Edits to an antibody Fv against Fusarium HSE1

The target was class E vacuolar protein-sorting machinery protein HSE1 from the Fusarium solani species complex, or part of it: MFRASAAGPYDDVVIKATDESFTSEDWGAIIEVCDKVSGDQNGPKEAVQSIIRRLAHRNANVQLYTLEVRFACCLYVSSTNSHIARPCACAKLR

The starting Fv was: VH: QVQLQESGPGLVKPSQTLSLTCSFSGFSQSISSRMLGWIRQPSGKGLEWLAYIISRDYAFYNPSLKSRLTISKDTSKNQVSLKITSVTAADTAVYFCARTRSKGAAYWGQGTLVTVSS VL: DIQMTQSTSSLSASVGDRVTITCRASQRIDDSLAWYQQKPGKAVKLLIYYASNLQSGVPSRFSGSGSGTDYTLTISSLQQEDFATYFCQQRYYFPTTFGQGTKLEIK

Predicted starting complex, target first:
């Protein structure tokens, strides 16, 4: 039986952007995740872990919102770091 | 019913600026909450992504073309625009606008041909 | 940039055939792959997202499979309306890139 992953510095902002009660994407909240991640040298690595933890949620809409966060963060981080394409690890949509 | 329609000049001379507009209809809300973008297809070739925009401060460009591209969104007109500066024959293509999400681009316009020729 | 290779540019088939179209990425893309259908004068249509998920409104004869670098689109029983050009797109690396297309023609 696997232990739950430890909380990370981006878990709260990812949860805020992927709230179960949403009926559609909250791009303002998603952009906030991207801004916080890009402002931290370890931000991209830590964000991947927060995204992976959030993708474990049983609610399909939460999973889809979390994939929107990943997609936007990849665009944002890659756009601001134009010399290196950053791969975004992703748990598969189930 | 969601519809996207491109509008462009048809013919542009080399070194000029190519301007494109995409008009959106059928969304229950304005385009302010949508990620929208441009993709092009040169004749007999594959598709090339150009740009996405969420808002004025959050636009993303293909690095190979970034210095020549400007994307903008006018939410009051439900329009997204693309400008490409200093065009050459290599910019001849069919230009599509699309609404995209993490799944992919589920809504596309029918495309508008732009020819760059003297 | 990530190269997406569709090794077959044109493929001939008959109505009722099972058709498989392949797409290979130059690096692993973790199932972040979409398939599209393009017909002249028509809007491009999304068929498959995240390698294997069927988009709403797409007939069940379409399916996607694969992992890592190798992906396939399958049409289990080809219909007259399925003659079109098919593109894959990787959405894992920036910038997003497309395959060159596979044109499916009537035999």
């Amino acid at each position: 039986m696997f232990r739950a992953s430890a909380a990370g510095p981006y878990d709260d902002v990812v949860i805020k952007a992927t709230d179960e009660s949403f009926t559609s994407e909250d791009w303002g909240a998603i952009i906030e995740v991207c801004d916080k991640v890009s402002g931290d040298q370890n931000g991209p690595k830590e964000a991947v872990q927060s995204i992976i933890r959030r993708l474990a949620h049983r609610n399909a809409n939460v999973q889809l919102y979390t994939l929107e966060v990943r997609f936007a963060c990849c665009l944002y981080v890659s756009s601001t770091n134009s010399h290196i394409a950053r791969p975004c690890a992703c748990a598969k949509l189930r | 019913q969601v519809q996207l329609q491109e509008s462009g000049p048809g013919l542009v001379k080399p070194s000029q600026t190519l301007s494109l507009t995409c008009s959106f209809s059928g969304f229950s809300q304005s385009i302010s909450s949508r990620m929208l973008g441009w993709i092009r297809q040169p004749s007999g070739k594959g598709l090339e992504w150009l740009a996405y925009i969420i808002s004025r401060d959050y636009a993303f460009y293909n690095p190979s073309l970034k210095s020549r591209l400007t994307i903008s969104k006018d939410t009051s007109k439900n329009q997204v625009s693309l400008k490409i500066t200093s065009v050459t024959a290599a910019d001849t293509a069919v230009y599509f606008c699309a609404r995209t999400r993490s799944k992919g681009a589920a809504y596309w316009g029918q495309g508008t041909l732009v020819t760059v020729s003297s | 940039d990530i190269q997406m290779t569709q090794s077959t540019s044109s493929l001939s088939a008959s109505v009722g055939d099972r058709v498989t179209i392949t797409c290979r990425a130059s690096q692993r893309i973790d199932d972040s792959l979409a398939w599209y259908q393009q017909k002249p004068g028509k809007a491009v249509k999304l068929l498959i997202y995240y390698a294997s998920n069927l988009q709403s409104g797409v007939p069940s004869r379409f399916s996607g499979s694969g992992s890592g670098t190798d992906y396939t689109l399958t049409i289990s029983s080809l219909q007259q309306e399925d003659f079109a050009t098919y593109f894959c797109q990787q959405r894992y690396y920036f910038p997003t890139t497309f395959g060159q297309g596979t044109k499916l023609e009537i035999k």

The site was mostly helical, with a hydrophobic patch (W27, I31, F71, L75, Y76) and acidic residues (E25, D35, E68). Binder residues are marked HC (heavy chain) or LC (light chain), unmarked residues are the target's, and numbering is sequential along each chain. All structures and binding changes were computed, not measured. Each variant was built on and compared with the best design so far, called the reference.

HC S102L + LC Y93E was computed to be flat for binding. HC L102 gave up the serine's hydrogen bonds to E68 but reached W27, while LC E93 traded packing on P87 for a salt bridge to R86. Gains and losses may have cancelled, and neither edit was kept.

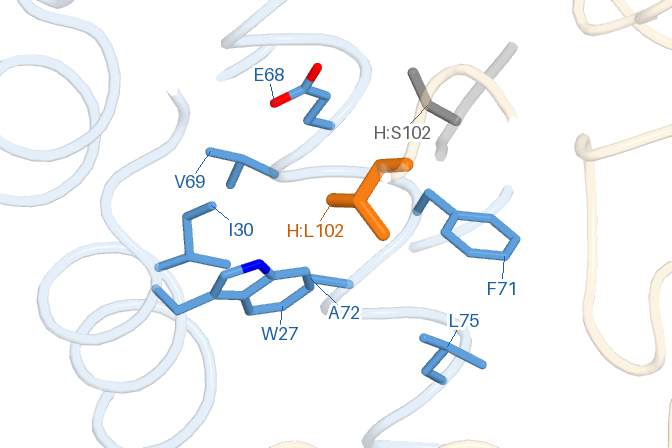
HC S102L near W27, E68 and F71, with the old side chain gray, the new one orange and target residues blue. These views use one predicted model apiece and draw its polar contacts as dashes; the description keeps to bonds found in a majority of the models.

When introduced, HC Y58R + HC F60L impaired predicted binding. HC Y58 had lain against I31 and Y76 and hydrogen-bonded to D35, while HC F60 covered L75, Y76 and S79. The variant could not be placed reliably, so lost aromatic packing is only a possible cause.

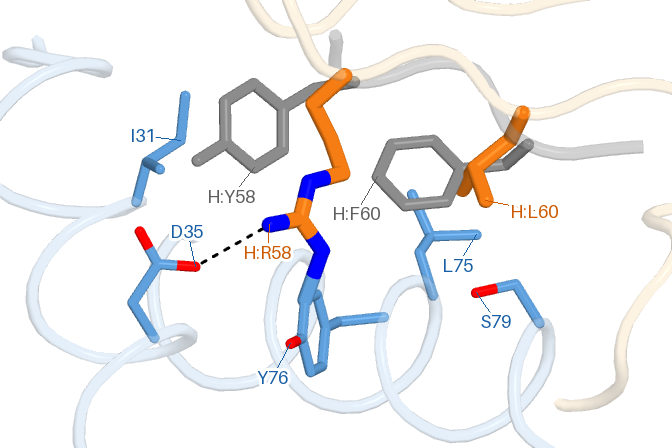
HC Y58R + HC F60L with I31, D35, L75 and Y76.

With HC Y58M + HC T100Y, the modelled interaction was undermined, and no dependable structure emerged. Methionine lacks the hydroxyl that bonded to D35, and tyrosine may have been too bulky where HC T100 had only grazed F71.

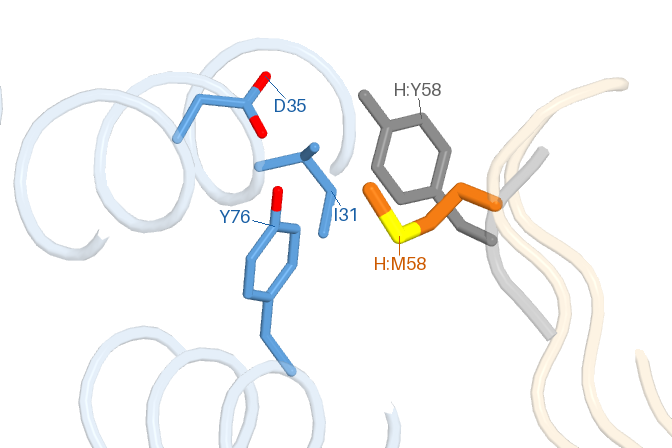
HC Y58M with I31, D35 and Y76.

Following HC S102V + LC Y92F, the Fv was predicted to bind about as strongly as before. HC V102 lost the hydroxyl's bond to E68 but kept the backbone one, and LC F92 still leaned on R70, adding a backbone hydrogen bond. Neither hydroxyl seemed essential, and the reference stayed.

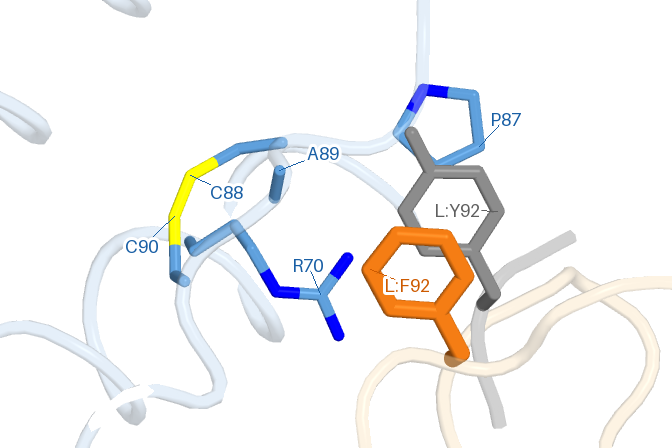
LC Y92F with R70, P87 and C88.

HC M35D + LC Y50V was computed to be strongly negative for binding. HC M35 had nestled against W27, F71 and L75, and LC Y50 against L67 and L93. The new arrangement was uncertain, but burying a carboxylate among hydrophobic residues is usually costly, and valine offers less surface than tyrosine.

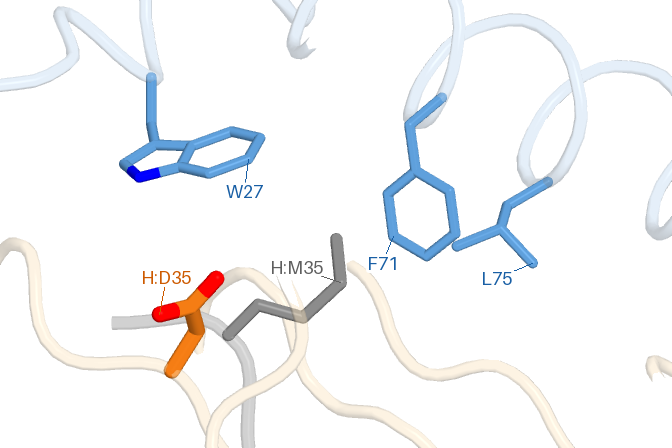
HC M35D with W27, F71 and L75.

Introducing HC S102H + LC Y50D impaired modelled binding and left the geometry unresolved. Histidine may have fitted poorly beside E68 and F71, although leucine and valine had been tolerated there. Putting a charge where LC Y50 had met two leucines was another plausible cause.

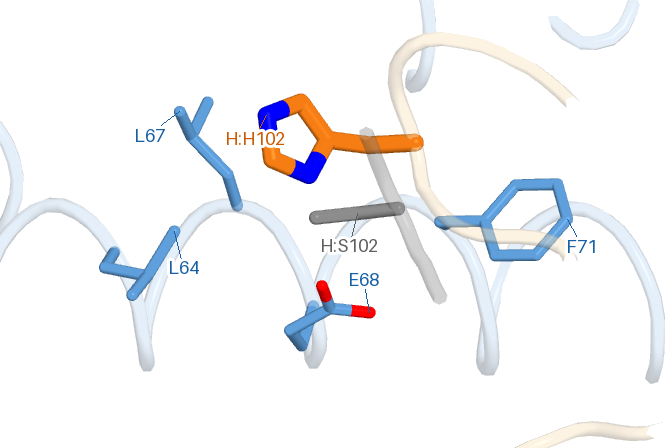
HC S102H with L67, E68 and F71.

With HC I54P + HC R101K, the predicted interaction was essentially undisturbed. HC P54 kept W27 and added I31, while HC K101 held the salt bridge to E25 but not the one to E68. New hydrogen bonds from neighbouring binder residues to S24 and E25 may have compensated. The pair was not retained.

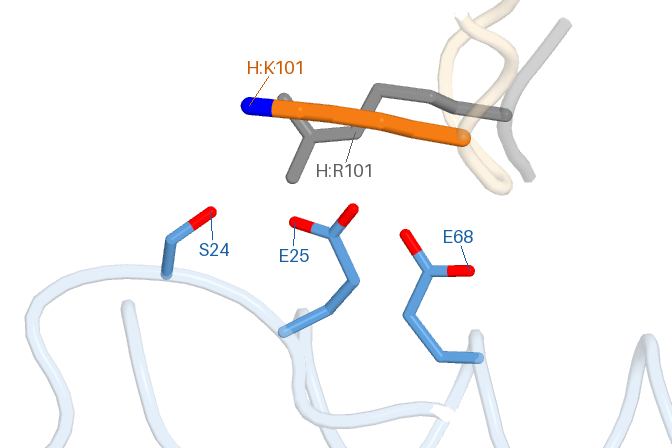
HC R101K with S24, E25 and E68.

Following HC Y58F + LC D30R, the Fv was expected to bind more weakly. Phenylalanine cannot make the tyrosine's hydrogen bond to D35, and arginine reversed the charge of a residue that had bonded to the C90 backbone. Without a trustworthy structure, either could have been responsible.

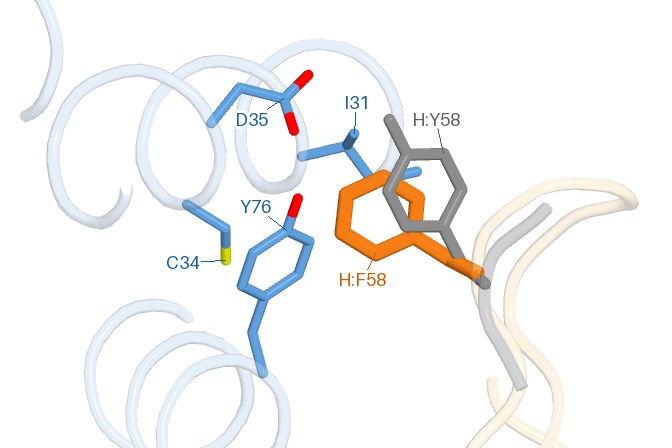
HC Y58F with I31, D35 and Y76.

HC S33N + HC L36F was computed to be positive for binding and became the reference. HC S33 had bonded to W27 through its own backbone, whereas HC N33 rested against W27 and bonded to that residue's backbone, a job well suited to an amide. HC position 36 made no lasting target contact before or after, so any contribution from it was probably indirect.

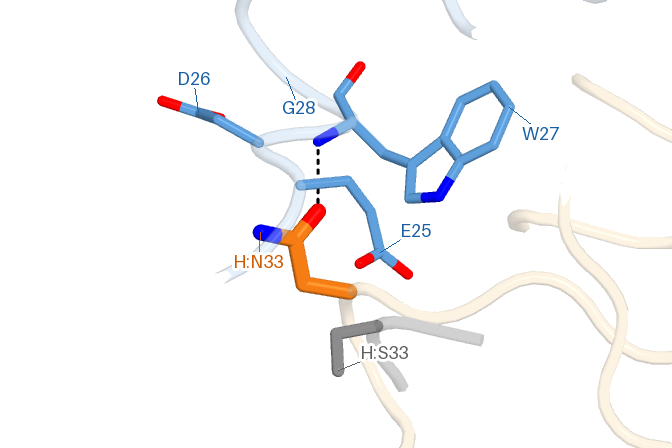
HC S33N with D26, W27 and G28.

Added to this reference, HC M35Y + HC I54M severely impaired predicted binding. Both original residues had touched W27, with HC I54 also reaching I31. No reliable placement resulted, but a rigid ring and a longer chain may have crowded this patch.

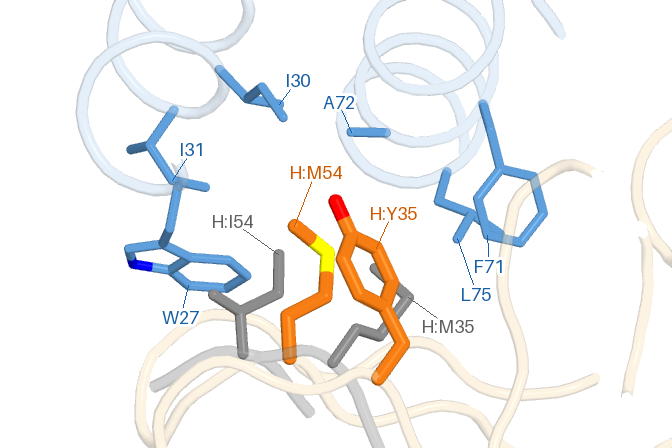
HC M35Y + HC I54M with W27, I31, F71 and L75.

With HC Y58R + HC R101S, the modelled interaction was reinforced, and both edits were carried forward. HC R58 preserved the packing on I31 and Y76, replaced the hydrogen bond to D35 with a salt bridge, and hydrogen-bonded to Y76. Arginine's long stem and charged tip suit such a mixed surface. HC S101 exchanged a salt bridge to E25 for a hydrogen bond to E68. The earlier setback with HC Y58R may therefore have reflected its partner, HC F60L, or the different background.

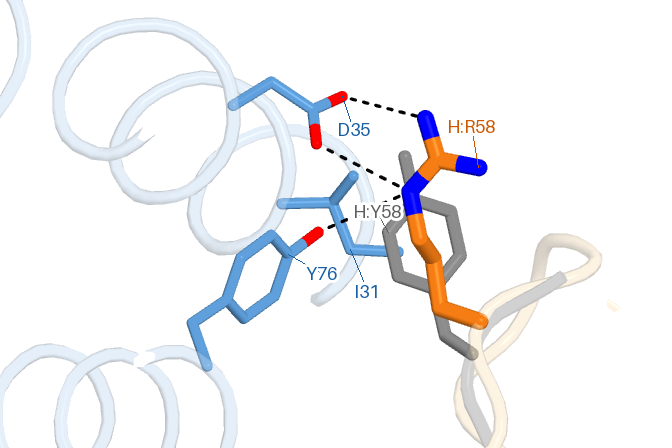
HC Y58R with I31, D35 and Y76.

Following HC N33H + HC S101I, the Fv was predicted to bind more weakly. HC N33 had bonded to the W27 and G28 backbone, and HC S101 to E68, but their replacements hardly met the target. HC S102 also lost a bond to E68, suggesting that small polar residues fitted these spots better.

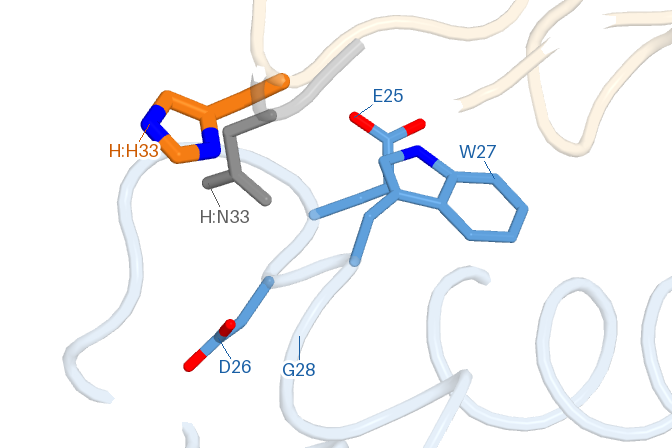
HC N33H with E25, W27 and G28.

LC Y50D + LC F94M was computed to be strongly negative for binding. LC D50 lost the tyrosine's contacts with L64 and L67, LC M94 kept L75 and S78 but let go of F71 and C74, and the Fv shifted on the target. One or both rings probably helped seat the light chain.

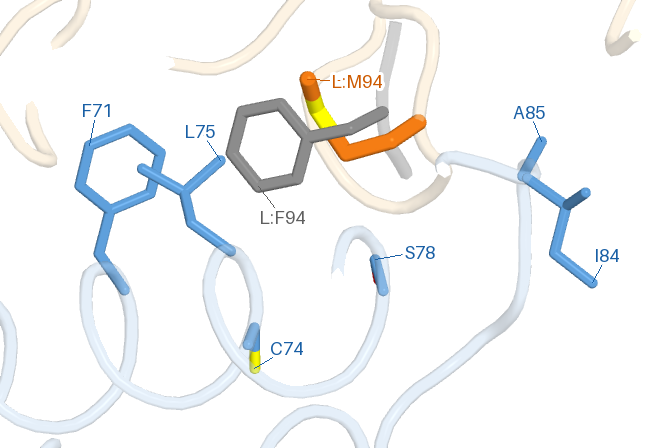
LC F94M with F71, C74, L75 and S78.

Once introduced, HC R34M + HC R56K improved predicted binding and gave a new reference. HC R34 had only brushed S24, E25 and W27, and methionine just skimmed W27. HC K56 lost the arginine's contact with I31. These contacts did not explain the gain.

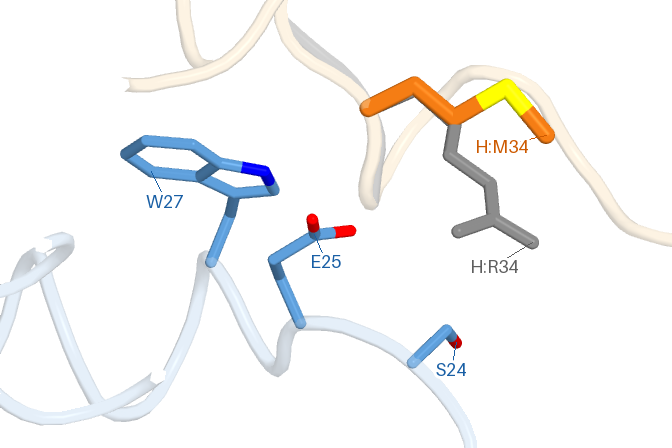
HC R34M with S24, E25 and W27.

With HC F60L + LC R28T, the modelled interaction was badly undermined. HC L60 still met L75 and Y76 but no longer S79, and HC R58 lost its hydrogen bond to Y76. LC position 28 had no stable contact either way, so the missing ring was the likelier cause, although it was never tested alone.

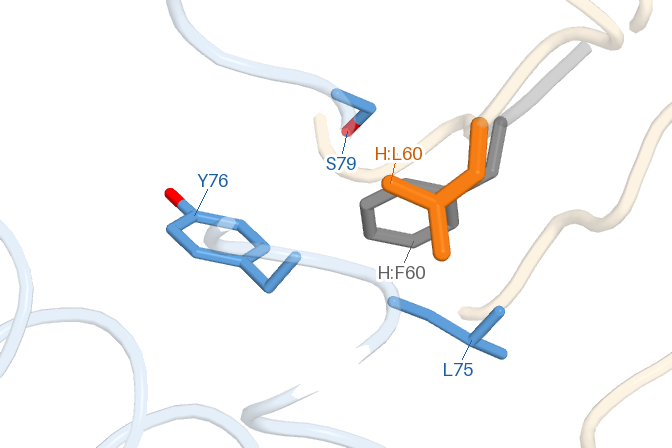
HC F60L with L75, Y76 and S79.

The best design, predicted to bind far better than the start, carried HC S33N + HC R34M + HC L36F + HC R56K + HC Y58R + HC R101S and an unchanged light chain: VH: QVQLQESGPGLVKPSQTLSLTCSFSGFSQSISNMMFGWIRQPSGKGLEWLAYIISKDRAFYNPSLKSRLTISKDTSKNQVSLKITSVTAADTAVYFCARTSSKGAAYWGQGTLVTVSS VL: DIQMTQSTSSLSASVGDRVTITCRASQRIDDSLAWYQQKPGKAVKLLIYYASNLQSGVPSRFSGSGSGTDYTLTISSLQQEDFATYFCQQRYYFPTTFGQGTKLEIK

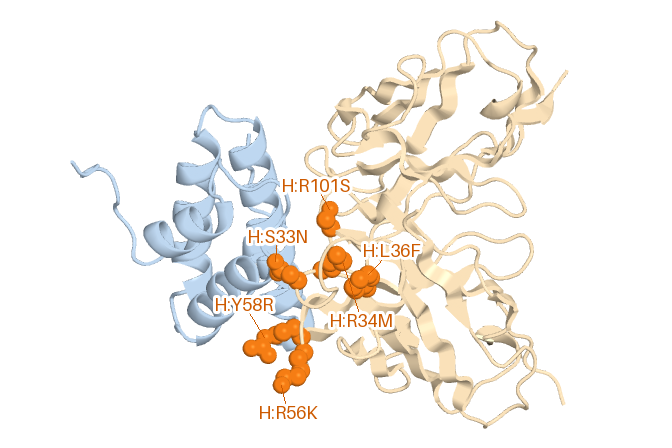
The final complex, with the target pale blue, the binder pale orange and side chains that differ from the start as orange spheres.

Overall, the predictions favored a hydrophobic core with a polar rim. The core had HC M35 against W27 and F71, plus aromatic rings at HC 60 (on L75, Y76 and S79), LC 50 (on L64 and L67) and LC 94 (on F71, C74 and L75). At the rim they favored an amide at HC 33 for the W27 and G28 backbone, an arginine at HC 58 that both packs and pairs with D35, and serines at HC 101 and HC 102 for E68, though those two positions tolerated some change.

They disfavored aspartate or tyrosine at HC 35, replacing the core rings with non-aromatic residues, and side chains at HC 58 unable to bond to D35. Since every variant paired two edits, these single-position preferences remain inferences.